User: The target is bacterial ribonuclease HII, an enzyme that cleaves RNA in RNA–DNA hybrids.

Its sequence is: MKTAKEPNRTLEHIPGACGADEAGRGPLAGPVVAAAVILPEGFDIAGLDDSKKLDPPTRERLAERILLGAIFAIEVSEPDEIDRLNILHASEAAMSRAIARLPATMVYVDGHRLPPGLTCPAEAVIKGDGRFACIAAASILAKTTRDRLMTEMAARYPGYGFERHFGYPTPEHFEALRNLGPCAIHRRSFAPVREADQRCLIFEA

The starting 68-residue minibinder is: MKTLEELIEAMLTGDREEIKEFFKELVGDSEEMFKFFYSQFKELKKEFKDNDEEFVEYFEDFFEDYLR

Predicted complex (target, then binder):
Amino acid sequence: MKTAKEPNRTLEHIPGACGADEAGRGPLAGPVVAAAVILPEGFDIAGLDDSKKLDPPTRERLAERILLGAIFAIEVSEPDEIDRLNILHASEAAMSRAIARLPATMVYVDGHRLPPGLTCPAEAVIKGDGRFACIAAASILAKTTRDRLMTEMAARYPGYGFERHFGYPTPEHFEALRNLGPCAIHRRSFAPVREADQRCLIFEA
Amino acid sequence: MKTLEELIEAMLTGDREEIKEFFKELVGDSEEMFKFFYSQFKELKKEFKDNDEEFVEYFEDFFEDYLR
């Protein structure tokens, strides 16, 4: 756990603004998850931060607070959509769908790019999950939702290690691909999965 | 010792073998991981055209998620 003094940061809180972020661009398996969040006036933003900087128990507690007290939408892009569009466009499509479900009058999206089809004013905010409370909240919901989905997938597709690596390319995951071949939630357009799929067909035929 | 920023800059301008040596020092000697990241780099770079600054930021975030 960090014991060094960290810069004291106050996230900008704009009540009623919609923040958006995604999780899961790098994994070989499973969806990318986008979240859009509107934090109401009076929402307690204490402790919100970039989801990757929070320990898992803290992240889960903050996710619960957001789910109970904020307006939110969560959308996924499944492996087949990722394969069709690529990960950049698939994540943006999921963000567009999530934002479209909310009564947003201003949107702040993490990163350099805006997803397509927005119907209200919007800004891309570089490293926005460390700057805007609504984006930080979106990052937390996207991360906790995706981690939960992958834990569920570990039970459905045992032997890949999804409960440990959440679909990310790790030595364990590559070994599982060699031994078992891809399963239904693997992203077939990603090179390691495509190559594992080809090896599986050759040897079994 | 190489940094992630230096690797990504090399990926913008270097040849595959130079990039592989940078990757090996930063991440480790895994052909599978290198091939994965190199393929993602090539595919995603096309979406950013000439905006290298935006691409570096995007891919750095993508890569850091993996390293942590």

Where does it sit?

Expert: Its third and fourth helices lie across a site that includes the target's Arg25, Asn86 to His89, His112, Arg113, Tyr168, Pro169, Phe174 and Phe190. All structures and outcomes here are computed predictions, with no experimental check.

User: Take that design as the parent sequence, replaced whenever a mutant improves on it. True or false: p.Asp65Leu weakens binding.

Expert: True, predicted binding is far weaker. Binder Asp65, in helix 4, rests against target Tyr168, whereas the mutant cannot be placed reliably. A small polar side chain may suit this spot better than a hydrophobic one.

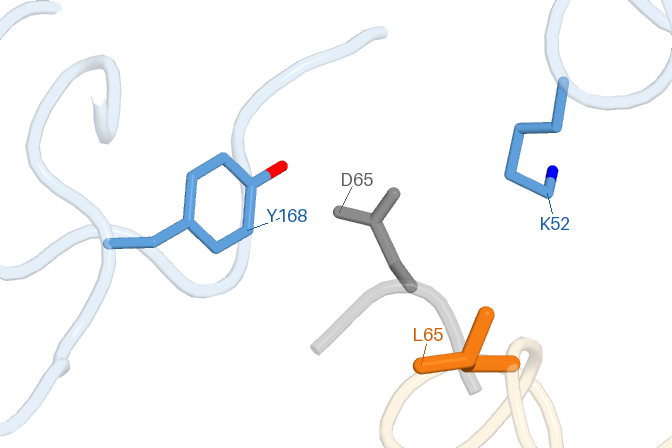
p.Asp65Leu overlaid on the parent pose near target Lys52 and Tyr168, with the old side chain gray, the new orange and target residues blue. Throughout, dashed lines are the polar contacts of just the one model drawn; a bond that most other predictions lack is treated as absent in the text.

User: Summarise the binding consequence of p.Leu44Val with p.Glu54Asp.

Expert: Greatly reduced binding is predicted. Binder Leu44 meets target Ile87 and binder Glu54 meets target His112, but the mutant has no dependable placement. Both changes keep the chemistry and shorten the side chain, so reach may matter at either position.

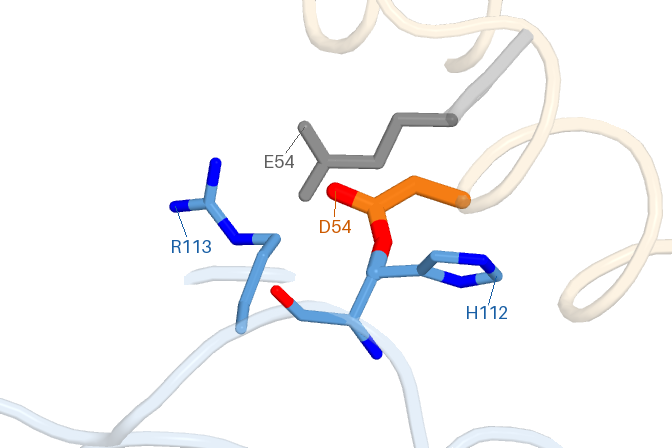
p.Glu54Asp beside target His112 and Arg113.

User: Is p.Glu57Trp with p.Tyr58Gln an improvement over the parent sequence?

Expert: No, it is a predicted step backward. Binder Trp57 keeps the contact with target His112 and adds Ile126. Binder Gln58 hydrogen-bonds to target Arg25 and touches His112, but gives up the tyrosine's packing against Leu88. The binder also loses Asp61's salt bridge to target Arg25 and Glu47's hydrogen bond to target Asn86. The new contacts apparently fail to compensate.

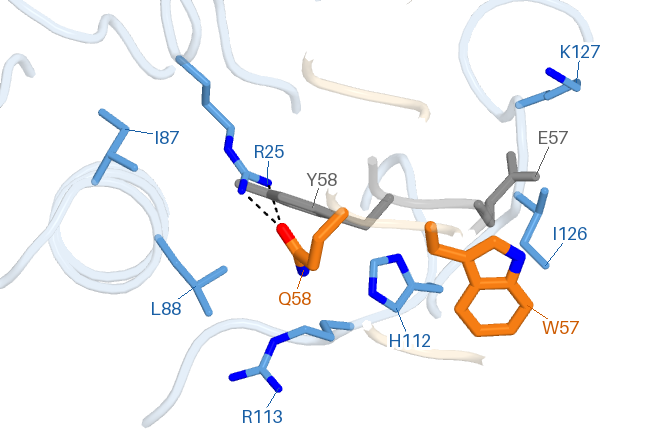
p.Glu57Trp and p.Tyr58Gln among target Arg25, Leu88, His112 and Ile126.

User: Say the binder carries p.Met33Leu. Gain, loss, or no real change?

Expert: A predicted gain, and this becomes the parent sequence. Binder Met33, in helix 3, only grazes target Phe174, while leucine settles against target Pro169. Its less flexible, branched side chain probably fits that nonpolar ring better. Elsewhere, binder Glu54 gains a salt bridge to target Arg113, and binder Lys35 loses one to target Glu195.

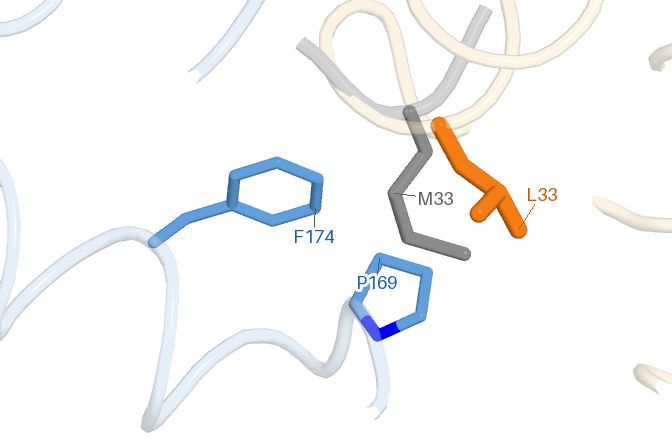
p.Met33Leu beside target Pro169 and Phe174.

User: True or false: p.Leu33Val with p.Asp65Leu makes a weaker binder.

Expert: True, much weaker in the prediction. The binder shifts: residue 33 leaves target Pro169 for Thr170, Pro171 and Phe174, and residue 65 lies against target His165 and Tyr168. Binder Glu47 loses its hydrogen bonds to target Asn86 and His89. Since p.Asp65Leu is damaging alone, valine's share is unclear.

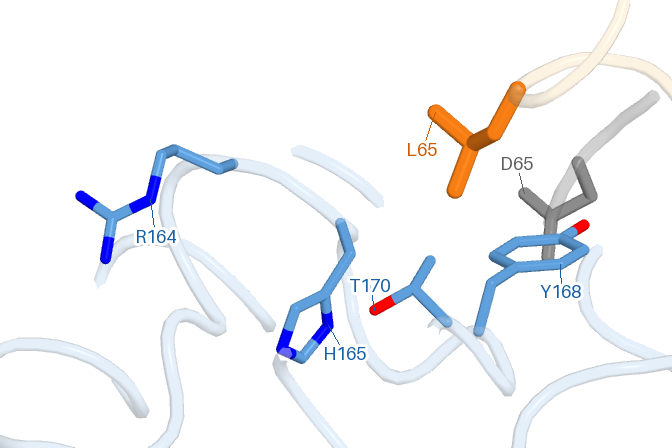
p.Asp65Leu near target His165 and Tyr168, with the old binder overlaid on the new pose.

User: How would you summarise p.Glu47Gln with p.Phe48Leu?

Expert: Sharply reduced predicted binding, with no convincing bound arrangement. In the parent, helix 3's Glu47 hydrogen-bonds to target Asn86 and His89, and its neighbour Phe48 covers target Leu88 and Arg113. Removing the charge, the aromatic ring or both may undo this anchor.

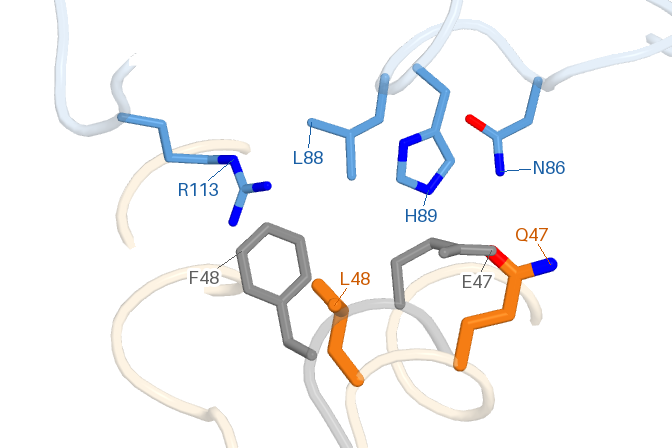
p.Glu47Gln and p.Phe48Leu on the parent pose, with target Asn86, Leu88, His89 and Arg113.

User: Does p.Leu44Val with p.Tyr58Glu improve on the parent sequence?

Expert: No, it is a large predicted setback. Binder Leu44 and Tyr58 contact target Ile87 and Leu88 respectively, and the mutant's position is uncertain. A smaller side chain and a carboxylate plausibly cover that hydrophobic pair poorly, though their effects cannot be separated.

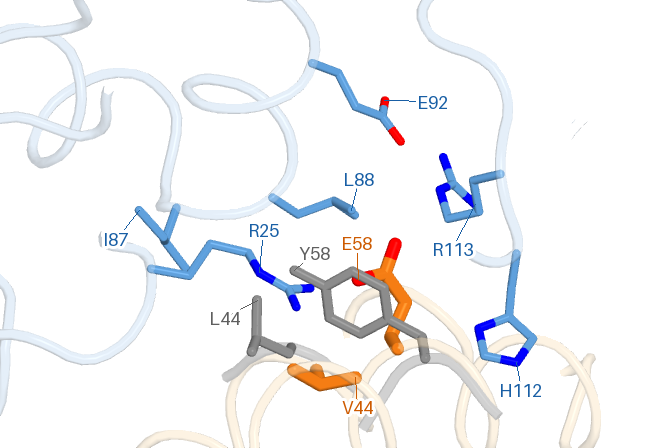
p.Leu44Val and p.Tyr58Glu on the parent pose, near target Arg25, Ile87 and Leu88.

User: Suppose the change is p.Glu54Tyr. Gain, loss, or neither?

Expert: A predicted loss. Binder residue 54 exchanges its salt bridge to target Arg113 for packing against His112 and Arg113. Meanwhile, binder Phe48 loses touch with target Arg113, and binder Phe62 with target Arg25, suggesting that the bulky ring disturbs the wider fit.

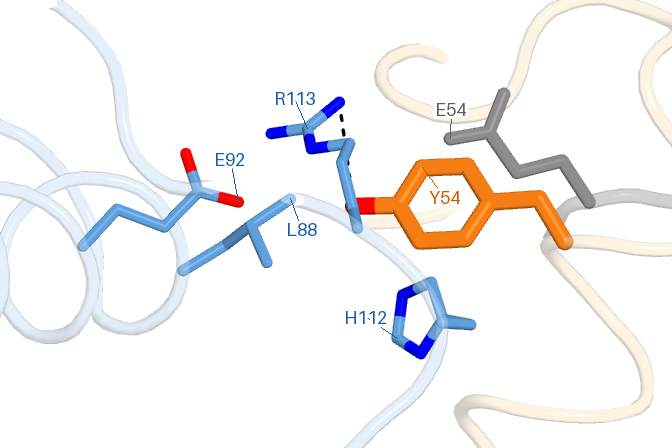
p.Glu54Tyr among target Leu88, Glu92, His112 and Arg113.

User: True or false: p.Glu54Gln weakens binding.

Expert: False; predicted binding barely shifts, and the parent sequence stays. The salt bridge goes, but glutamine hydrogen-bonds to the backbone of target His112 and lies against His112 and Arg113. The charge seems dispensable when a similarly sized polar group replaces it.

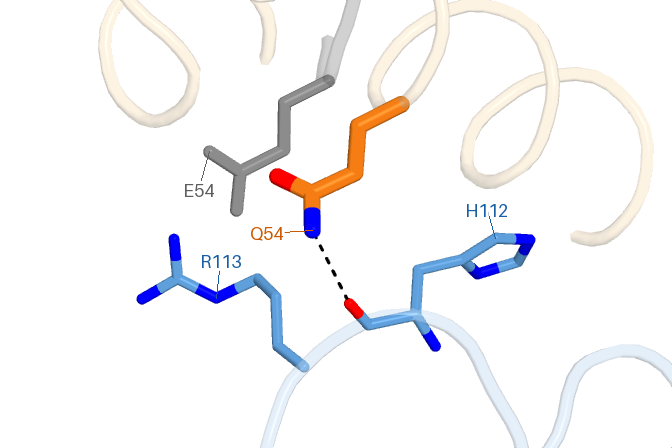
p.Glu54Gln beside target His112 and Arg113.

User: Summarise the effect of p.Glu32Lys with p.Glu54Gln.

Expert: Reduced binding is expected. Binder Lys32 still touches target Phe174 but cannot keep glutamate's salt bridge to target Arg178. Binder Gln54 again bonds to the target His112 backbone. As that change is neutral alone, placing a positive charge near arginine is the likely cause, despite a restored bridge from binder Lys35 to target Glu195.

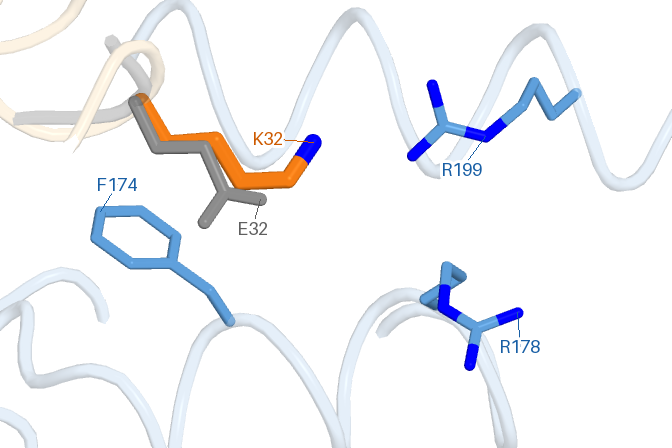
p.Glu32Lys near target Phe174, Arg178 and Arg199.

User: Is p.Tyr66Phe an improvement?

Expert: No, it is predicted to be on par and is not kept. Without its hydroxyl, binder residue 66 loses contact with target Tyr168 but stays against Pro169, so the ring appears sufficient.

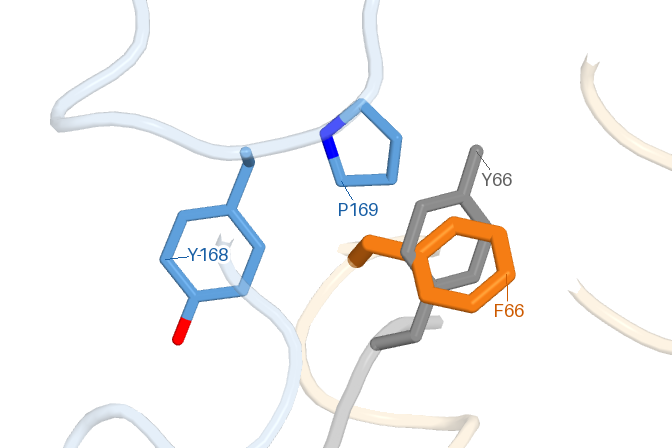
p.Tyr66Phe beside target Tyr168 and Pro169.

User: Say p.Leu33Phe and p.Glu57His go in together. Gain, loss, or no real change?

Expert: No real change is predicted, so neither is carried forward. Binder residue 33 still meets target Pro169, and residue 57 still meets target His112. Both positions seem to have room for these rings.

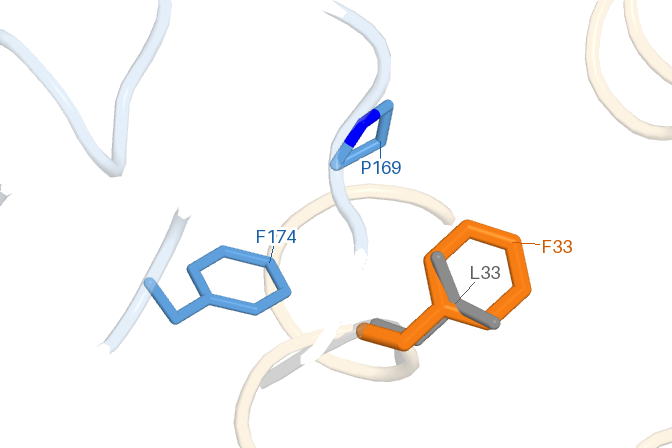
p.Leu33Phe beside target Pro169 and Phe174.

User: True or false: p.Arg68Asp makes a weaker binder.

Expert: False; computed binding hardly moves, and the parent sequence stands. The binder's last residue, in a loop, touches target Lys52 either way. Aspartate might seem a better partner for lysine, but no salt bridge appears, perhaps because the chain end is mobile.

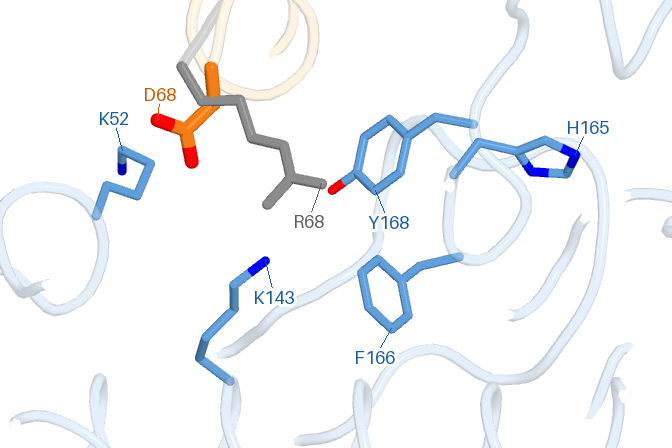
p.Arg68Asp near target Lys52, Lys143 and Tyr168.

User: What is the consequence of p.Gln40Trp with p.Glu43Ile?

Expert: Greatly reduced predicted binding. In helix 3, binder Gln40 leans on target Phe190 and binder Glu43 forms a salt bridge with target Arg194; the mutant has no trustworthy pose. Tryptophan may be too large, and isoleucine cannot pair with arginine, so either could be responsible.

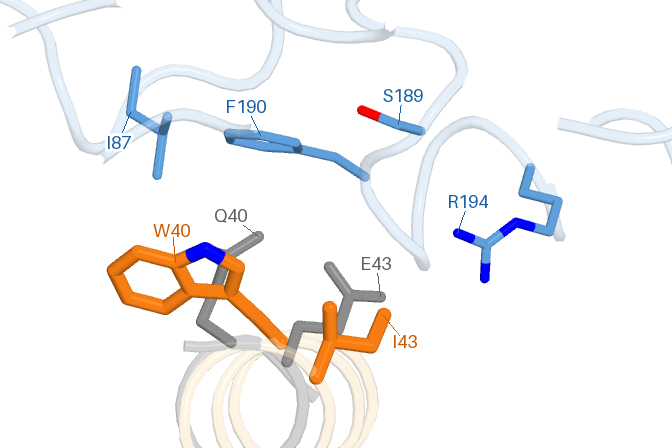
p.Gln40Trp and p.Glu43Ile on the parent pose, near target Phe190 and Arg194.

User: Is p.Phe48Tyr with p.Glu54Phe better than the parent sequence?

Expert: No, it is modelled as far worse. Binder Tyr48 keeps target Leu88 but loses Arg113, while binder Phe54 trades the salt bridge for packing against target Arg25 and Leu88. The whole binder moves, taking its Leu33 and Phe36 off target Pro169. The new ring at 54 may favor a different seat, but neither change is isolated.

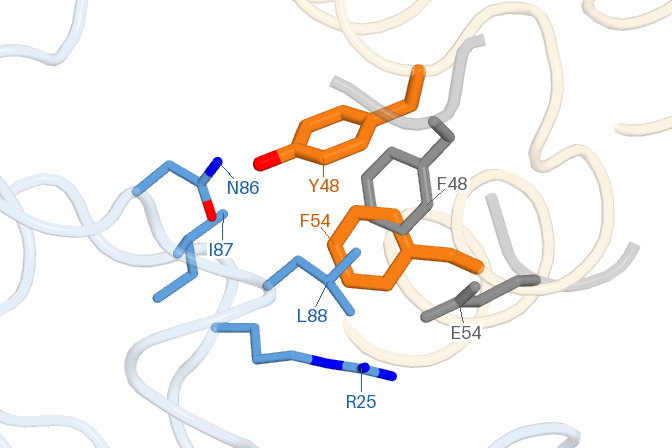
p.Phe48Tyr and p.Glu54Phe near target Arg25 and Leu88, with the old binder overlaid on the new pose.

User: Suppose the mutant has p.Phe62Tyr and p.Tyr66Phe. Gain, loss, or neither?

Expert: A predicted gain, and both changes join Leu33 in the parent sequence. Binder Tyr62 keeps target Arg25 but releases Gly26, and binder Phe66 keeps target Pro169 but releases Tyr168. Between them, binder Asp65 gains hydrogen bonds to the backbone of target Arg25 and Gly26, which may explain the benefit, although binder Leu44 leaves target Ile87. Because p.Tyr66Phe alone is neutral, the gain probably comes from Tyr62 or the pairing.

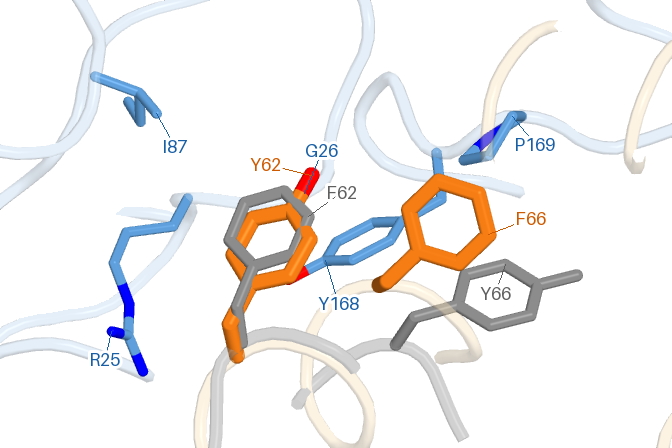
p.Phe62Tyr and p.Tyr66Phe among target Arg25, Gly26, Tyr168 and Pro169.

User: True or false: p.Leu33Tyr with p.Glu47Tyr weakens binding.

Expert: True, predicted binding falls steeply. Binder Tyr33 retains leucine's contacts with target Pro169 and Phe174. Binder Tyr47 still hydrogen-bonds to target Asn86 but now merely rests against His89, and binder Asp65 loses both bonds to the target backbone. Those polar losses may outweigh the added packing, though either change could cause the drop.

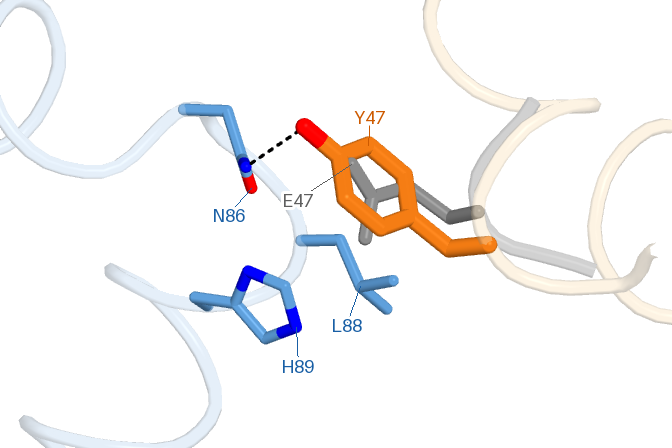
p.Glu47Tyr beside target Asn86, Leu88 and His89.

User: Summarise the binding consequence of p.Tyr58His.

Expert: Much reduced binding is predicted. Binder Tyr58 hydrogen-bonds to target Arg25 and covers Leu88; histidine does neither and contacts target Arg113 instead. Binder Glu47 also loses its bond to target Asn86. The smaller, more polar ring seems unable to span both of tyrosine's partners.

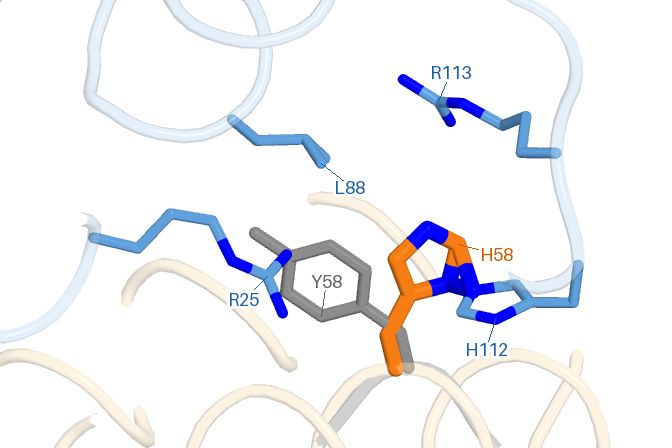
p.Tyr58His among target Arg25, Leu88, His112 and Arg113.

User: Which design comes out best overall?

Expert: The one carrying p.Met33Leu, p.Phe62Tyr and p.Tyr66Phe, which is predicted to bind far better than the start.

Its sequence is: MKTLEELIEAMLTGDREEIKEFFKELVGDSEELFKFFYSQFKELKKEFKDNDEEFVEYFEDYFEDFLR

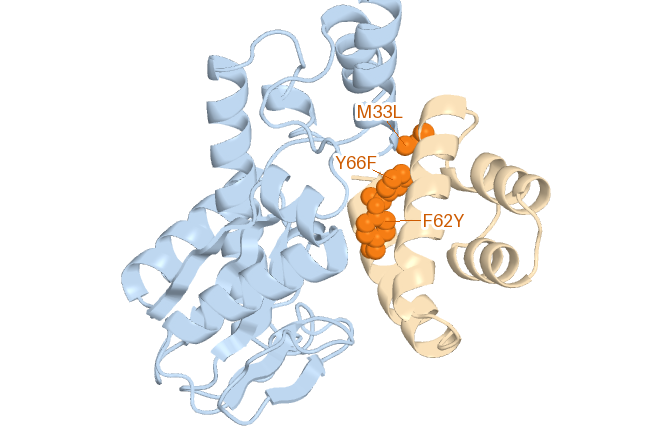
The final complex, with the target pale blue, the binder pale orange and side chains that differ from the start as orange spheres.

User: What does this target want from a binder?

Expert: On binder helix 3, the predictions favor hydrophobic side chains facing target Pro169: leucine or phenylalanine at 33, beside Phe36, which is never varied. They favor binder Glu32 opposite target Arg178 and, judging from paired changes only, binder Glu47 and Phe48 over target Asn86, Leu88 and His89.

On helix 4, they favor binder Tyr58 spanning target Arg25 and Leu88, and binder Asp65 bonding to the backbone of target Arg25 and Gly26, flanked by the binder's Tyr62 and Phe66. Binder position 54 suits glutamate or glutamine, while 68 tolerates either charge.

They disfavor leucine at 65, histidine at 58, an aromatic ring at 54 and probably lysine at 32. Mutants that shorten binder Leu44 or replace Gln40 and Glu43 also fare poorly, though each carries two changes. Overall, added packing is seldom predicted to repay the loss of well-placed hydrogen bonds and salt bridges.